The target is a helix-turn-helix transcriptional regulator from Phycisphaerales.

Target sequence: MLTGSESAELVVLSLLSEGASYGYQLTKDAAARSEGHLRLTPGVLYPLLRQLENEGLITSSWDAVRAEDADDAGEGRKRKWYRLSPKGKRRLGQRVEAYESLRRVIDAFVGVRPREEGTR

Starting binder sequence: SKKKFKKILKVAKKLKKKARKQGNNELADMVSDLTDDAFDALEDENDELFDEIYDLIMDFYDDSQ

Modelled complex:
Amino acid sequence: MLTGSESAELVVLSLLSEGASYGYQLTKDAAARSEGHLRLTPGVLYPLLRQLENEGLITSSWDAVRAEDADDAGEGRKRKWYRLSPKGKRRLGQRVEAYESLRRVIDAFVGVRPREEGTR
Amino acid sequence: SKKKFKKILKVAKKLKKKARKQGNNELADMVSDLTDDAFDALEDENDELFDEIYDLIMDFYDDSQ
């Protein structure tokens, strides 16, 4: 299995490959997608987002959550939106390949066969 | 949780002010982002996530003392 930080990186980059997002949305999506088994706690997520941005793997901008933005909460409440950069897309591909290679190695020891029934 | 959120607002204001004075705009931005996420968690009645955010903000505050 990937390390905890590599697993969290893979999850965040993967979610961002599906569209721009912000911290709360990423937390909810990770929990929903994993059926509660993976929790991106705030203490893990926010330092990770900062690290990924510093490495150029994601970019951010301050933008409103809704179109008028401005006013659901009585003003232009803004969120920090994150987006996958081109470098981030390449890193995601590398992490996916590494995960698949590791899965194949582990399967050889634990006797689990890949799912090959036409899903490829 | 409304009472805790008012505490978050007070503490976050102090943290952001201190962080920006020290040139730590990354921390100030993170605290703003966390405060917004706490509001969303409160609206969604996601008590677990709200409390985790509360604790993280308070940890930042305690570390800044």
């Amino acid at each position: 299995m990937l390390t905890g930080s590599e697993s969290a990186e893979l999850v965040v980059l993967s979610l961002l490959s599906e569209g721009a997002s912000y911290g709360y949305q990423l937390t909810k999506d990770a929990a929903a997608r994993s059926e509660g088994h993976l929790r991106l706690t705030p203490g893990v997520l926010y330092p990770l987002l900062r690290q990924l941005e510093n490495e150029g793997l994601i970019t951010s901008s301050w933008d409103a959550v809704r179109a008028e933005d401005a006013d659901d909460a009585g003003e232009g409440r803004k969120r920090k939106w994150y987006r996958l950069s081109p470098k981030g897309k390449r890193r995601l591909g590398q992490r996916v390949e590494a995960y698949e290679s590791l899965r194949r190695v582990i399967d050889a020891f634990v006797g689990v066969r890949p799912r090959e029934e036409g899903t490829r | 949780s409304k009472k805790k959120f008012k505490k978050i607002l007070k503490v976050a204001k102090k943290l952001k002010k201190k962080a920006r004075k020290q040139g730590n705009n990354e921390l100030a931005d993170m605290v703003s982002d966390l405060t917004d996420d706490a509001f969303d968690a409160l609206e969604d009645e996601n008590d677990e996530l709200f409390d985790e955010i509360y604790d993280l903000i308070m940890d930042f505050y305690d570390d800044s003392q």

All structures and binding outcomes described here are computed predictions, not experimental measurements.

## Variant 1: positions 46 and 53

With the binder edits N46->D and I53->V, the variant scores far above the starting design and becomes the working design. Loop residue N46 only grazes the target's Y24, whereas the negatively charged D46 forms a salt bridge with the target's K28, which the binder's D44 gives up. In helix 3, the shorter V53 loses most of the isoleucine's contact with the target's P42. The new charge pairing may explain the gain, but the two edits are not tested separately.

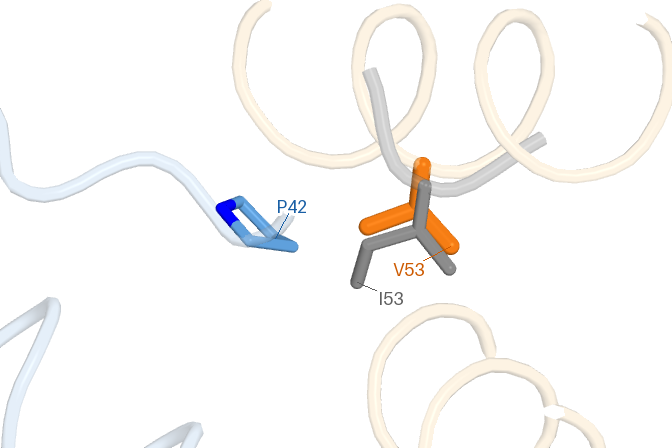
The binder edit I53->V beside the target's P42, with the old side chain in gray, the new one in orange and target residues in blue. The close-ups each come from a single predicted structure, whose polar contacts are dashed; a bond that most other predictions lack is treated as absent in the text.

## Variant 2: position 33

Computed binding goes up with D33->Q in the binder's helix 2, and the edit is carried forward. Aspartate lies against the target's Y46 and W62 and pairs with R79. Glutamine gives up that salt bridge but keeps both aromatic contacts, reaches the target's K80 and hydrogen-bonds to Y82. The binder's D29 also gains a salt bridge with K80. A longer, neutral amide appears to suit this partly aromatic surface.

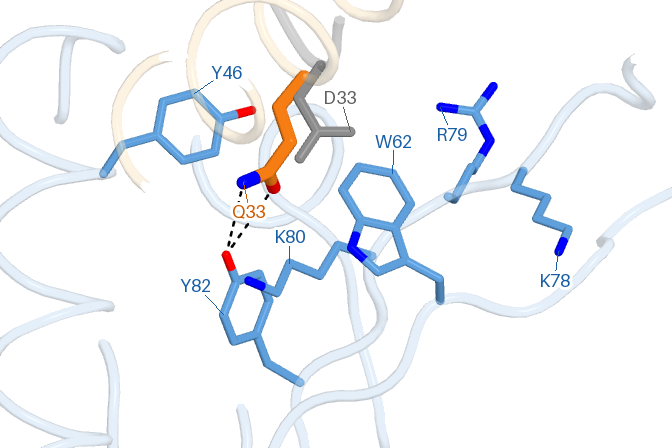
D33->Q among the target's Y46, W62, K78, R79, K80 and Y82.

## Variant 3: positions 32 and 52

The pair S32->N and E52->M scores below the working design and is dropped. In helix 2, N32 makes fuller contact with the target's W62 than serine does. In helix 3, M52 rests on the target's T41 but cannot replace glutamate's salt bridge with R39. The lost charge pair plausibly outweighs the added packing.

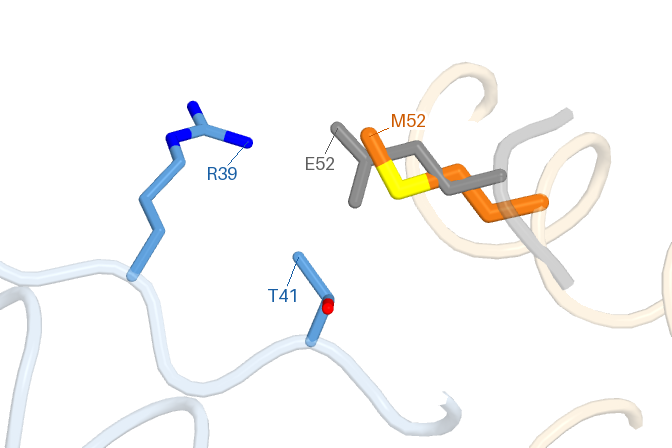
E52->M near the target's R39 and T41.

## Variant 4: positions 30 and 36

M30->L and D36->N, both in helix 2, send computed binding up, giving a new working design. Leucine keeps methionine's contact with the target's Y46, though not with P47. D36 hardly meets the target's K78, while N36 hydrogen-bonds to its backbone. Unlike aspartate, an amide can donate a hydrogen bond, which may help here, although the leucine could also contribute.

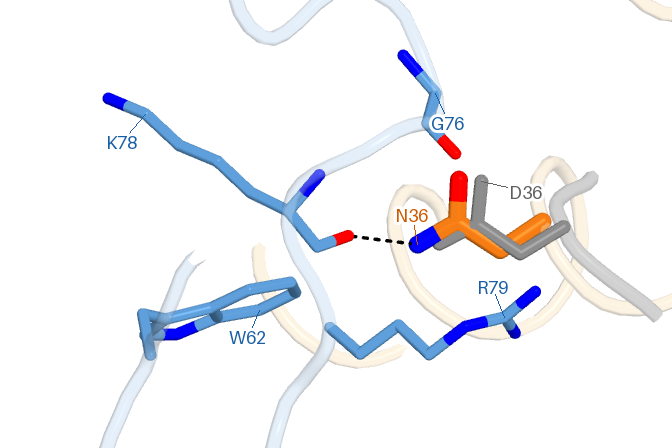
D36->N with the target's W62, G76, K78 and R79.

## Variant 5: positions 33 and 56

Computed binding goes down with Q33->E and L56->P, so neither is kept. E33 retains glutamine's contacts with the target's Y46, K80 and Y82 but leaves W62. P56 loses the leucine's contact with the target's P42, and proline, lacking a backbone NH, may also distort helix 3. Either edit could be responsible.

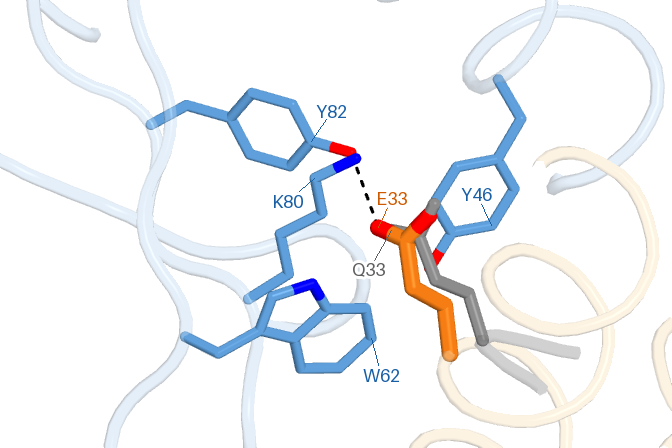
Q33->E beside the target's Y46, W62, K80 and Y82.

## Variant 6: positions 33 and 37

A variant carrying Q33->R and D37->N scores far below the working design and is discarded. It cannot be placed reliably on the target, so its contacts are unknown. In the working design, the binder's Q33 hydrogen-bonds to the target's Y82, and D37 to Y46. Adding a positive charge and removing a negative one near the target's R79 and K80 is probably unfavorable.

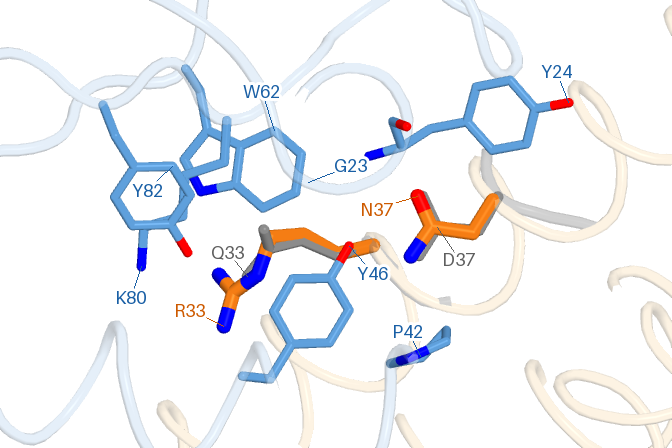
Q33->R and D37->N laid onto the working design's pose, with the target's G23, Y24, P42, Y46, W62, K80 and Y82.

## Variant 7: positions 35 and 49

T35->V with L49->G leaves computed binding about level, and the working design stands. Position 35 in helix 2 has no lasting target contact as either residue. L49 in helix 3 sits against the target's Y24, T27 and P42, whereas glycine merely brushes R39. New hydrogen bonds from the binder's D37 and D46 to the target's Y24 may offset the lost packing.

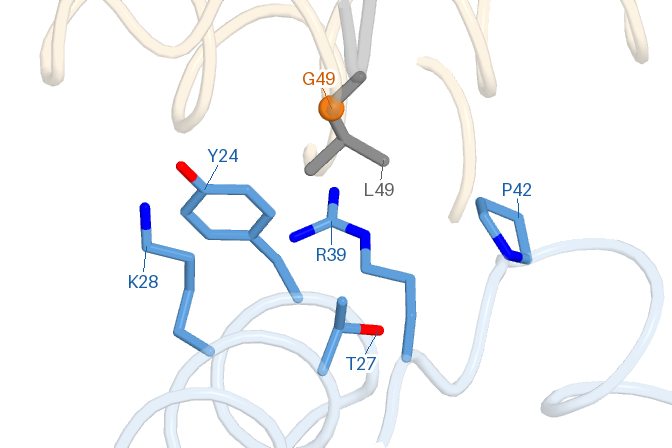
L49->G with the target's Y24, T27, K28, R39 and P42.

## Variant 8: positions 60 and 63

The variant with F60->L and D63->A scores about the same as the working design and is not adopted. Both positions lie near the end of helix 3 and make no steady contact with the target before or after, consistent with the flat result.

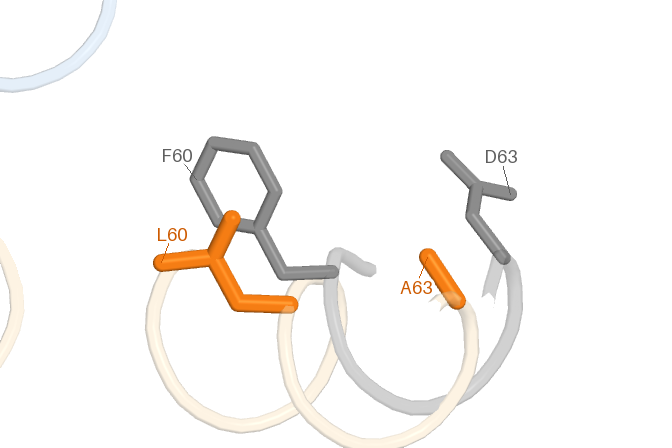
F60->L and D63->A, with no target residue close enough to draw.

## Variant 9: positions 45 and 49

Pairing E45->K with L49->G leaves computed binding essentially unchanged, and neither edit is retained. Loop position 45 stays clear of the target with either charge. Glycine again gives up the leucine's packing, and the binder's D46 again hydrogen-bonds to the target's Y24. L49 thus seems dispensable despite its contacts.

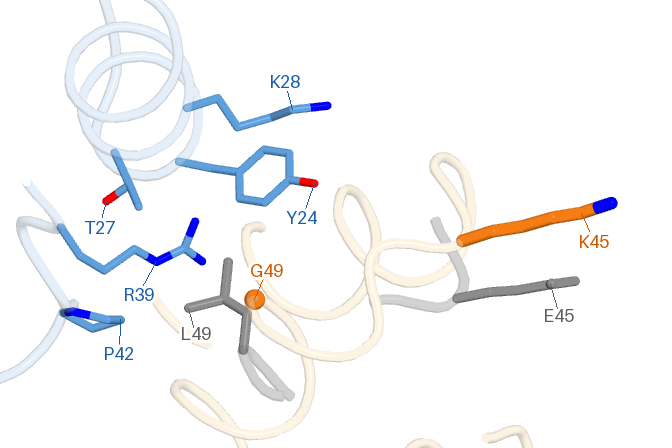
L49->G and E45->K with the target's Y24, T27, K28, R39 and P42.

## Variant 10: position 16

K16->L scores level with the working design and is set aside. Neither side chain at this helix 1 position engages the target. Elsewhere, the binder's D29 gains a hydrogen bond to the target's W62, and D40 a salt bridge with R77, without evident benefit.

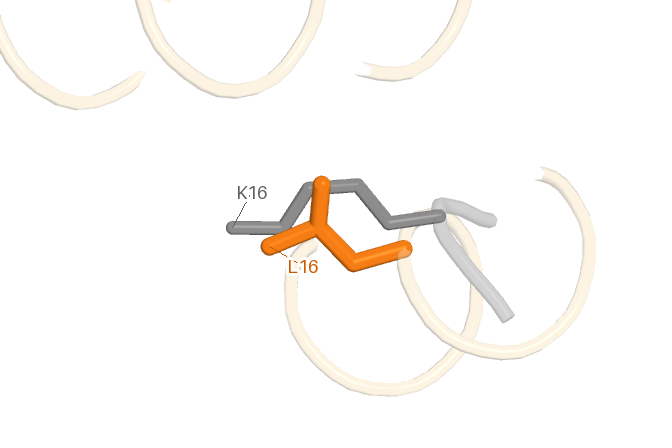
K16->L, with no target residue within drawing range.

## Variant 11: positions 29 and 37

With D29->E and D37->E in helix 2, computed binding goes down, and both aspartates stay. E29 keeps its contacts with the target's W62 and K80 and adds a hydrogen bond to W62. E37 keeps those with the target's Y24 and Y46 and adds one to T27. Although the binder's S32 leaves W62, the contacts do not readily explain the decline. Longer side chains may cost more to hold in place.

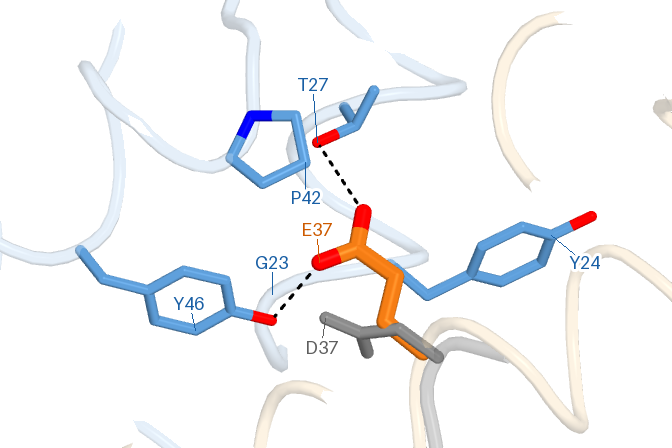
D37->E with the target's G23, Y24, T27, P42 and Y46.

## Variant 12: positions 37 and 41

D37->L and A41->T, both in helix 2, score far below the working design and are dropped. Leucine touches the target's Y24, P42 and Y46 but cannot make aspartate's hydrogen bond to Y46. T41 presses on the target's Y24, which alanine scarcely reaches, and the binder's D46 loses its salt bridge with K28. Extra packing seems a poor exchange for these polar contacts.

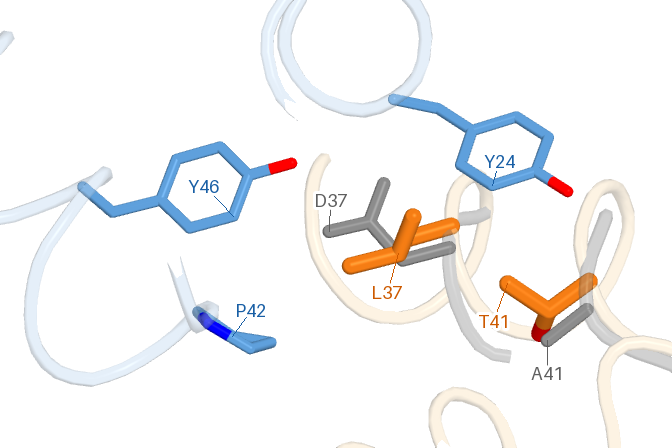
D37->L and A41->T against the target's Y24, P42 and Y46.

## Variant 13: positions 29 and 40

Computed binding goes down sharply with D29->R and D40->W, which are not kept. No dependable bound arrangement emerges. In the working design, these helix 2 aspartates pair with the target's K80 and R79, respectively. Arginine would face a like charge, and tryptophan is bulky and neutral, so the loss of both salt bridges is a likely cause.

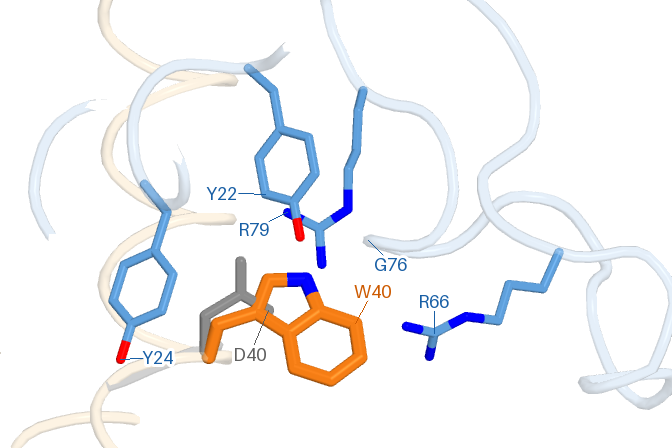
D40->W laid onto the working design's pose, with the target's Y22, Y24, R66, G76 and R79.

## Variant 14: position 44

On its own, D44->Y scores far below the working design and is rejected. At the end of helix 2, aspartate both touches and hydrogen-bonds to the target's Y24, whereas tyrosine only touches it. The binder's D37 also stops packing against Y24, and L49 leaves the target's T27. The site appears to prefer a small acidic hydrogen-bond acceptor to a bulky ring.

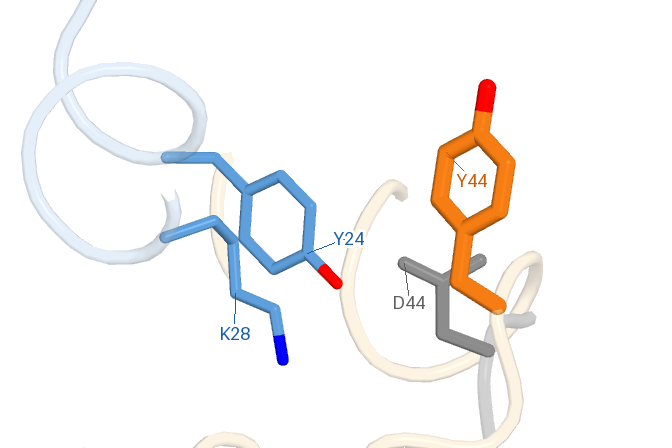
D44->Y beside the target's Y24 and K28.

## Variant 15: positions 26 and 33

E26->Q and Q33->A in helix 2 take computed binding down steeply, leaving the working design in place. Q26 still touches and hydrogen-bonds to the target's R50 but has no charge for a salt bridge. A33 keeps only the target's Y46, losing W62, K80 and Y82, and the binder's D29 no longer pairs with K80. Both edits may contribute.

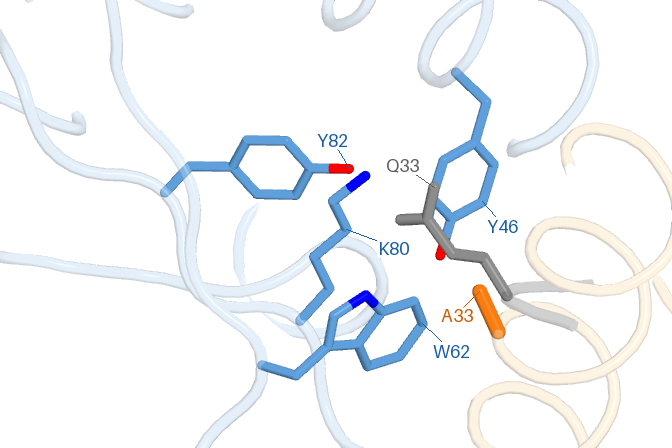
Q33->A with the target's Y46, W62, K80 and Y82.

## Variant 16: positions 30 and 40

Combining L30->S and D40->K in helix 2 gives a variant that scores far below the working design and is not carried forward. Its position on the target is too uncertain to assign contacts. Serine would offer the target's Y46 little of leucine's hydrophobic surface, and lysine would put a positive charge where aspartate pairs with the target's R79.

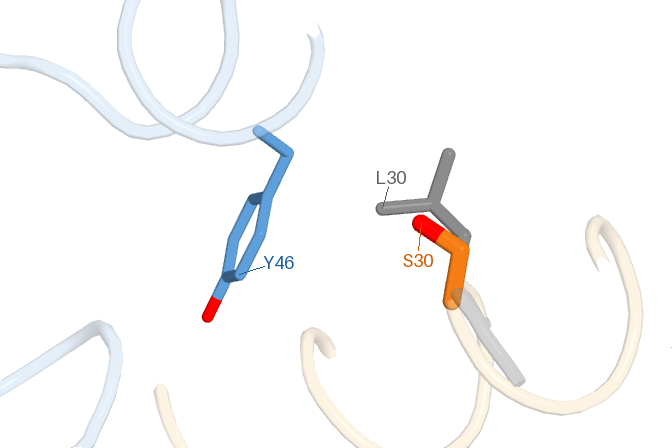
L30->S laid onto the working design's pose, beside the target's Y46.

## The final design and the target's preferences

The best design overall is variant 4, which carries M30->L, D33->Q, D36->N, N46->D and I53->V. It scores far above the starting design, and its interface is predicted with confidence.

Final binder sequence: SKKKFKKILKVAKKLKKKARKQGNNELADLVSQLTNDAFDALEDEDDELFDEVYDLIMDFYDDSQ

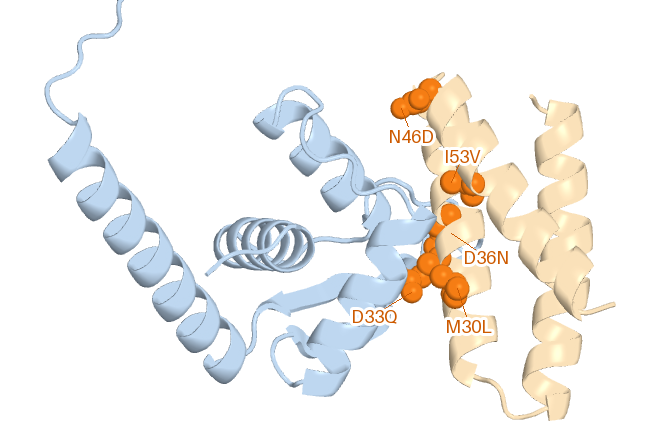
The final complex, with the target in pale blue, the binder in pale orange and side chains that differ from the start as orange spheres.

The predictions favor a binder that meets this target's basic residues with acids and its tyrosines with hydrogen bonds. Helix 2 carries most of the interface. The binder's E26, D29 and D40 pair with the target's R50, K80 and R79, respectively, while beyond that helix D46 pairs with K28, and E48 and E52 with R39.

Single edits give the clearest evidence: binder position 33 favors glutamine over aspartate, reaching the target's Y82, and position 44 favors aspartate over tyrosine beside the target's Y24. Paired edits suggest a short acid at binder position 37, an amide at 36 for the target's K78 backbone, and leucine at 30 against the target's Y46. The binder's L49 and the noncontacting positions 16, 35, 45, 60 and 63 tolerate the changes tried.

The predictions argue against positive charges at binder positions 29, 33 and 40, against proline at 56, and against trading salt bridges or hydrogen bonds for hydrophobic bulk, although most of these cautions rest on paired edits.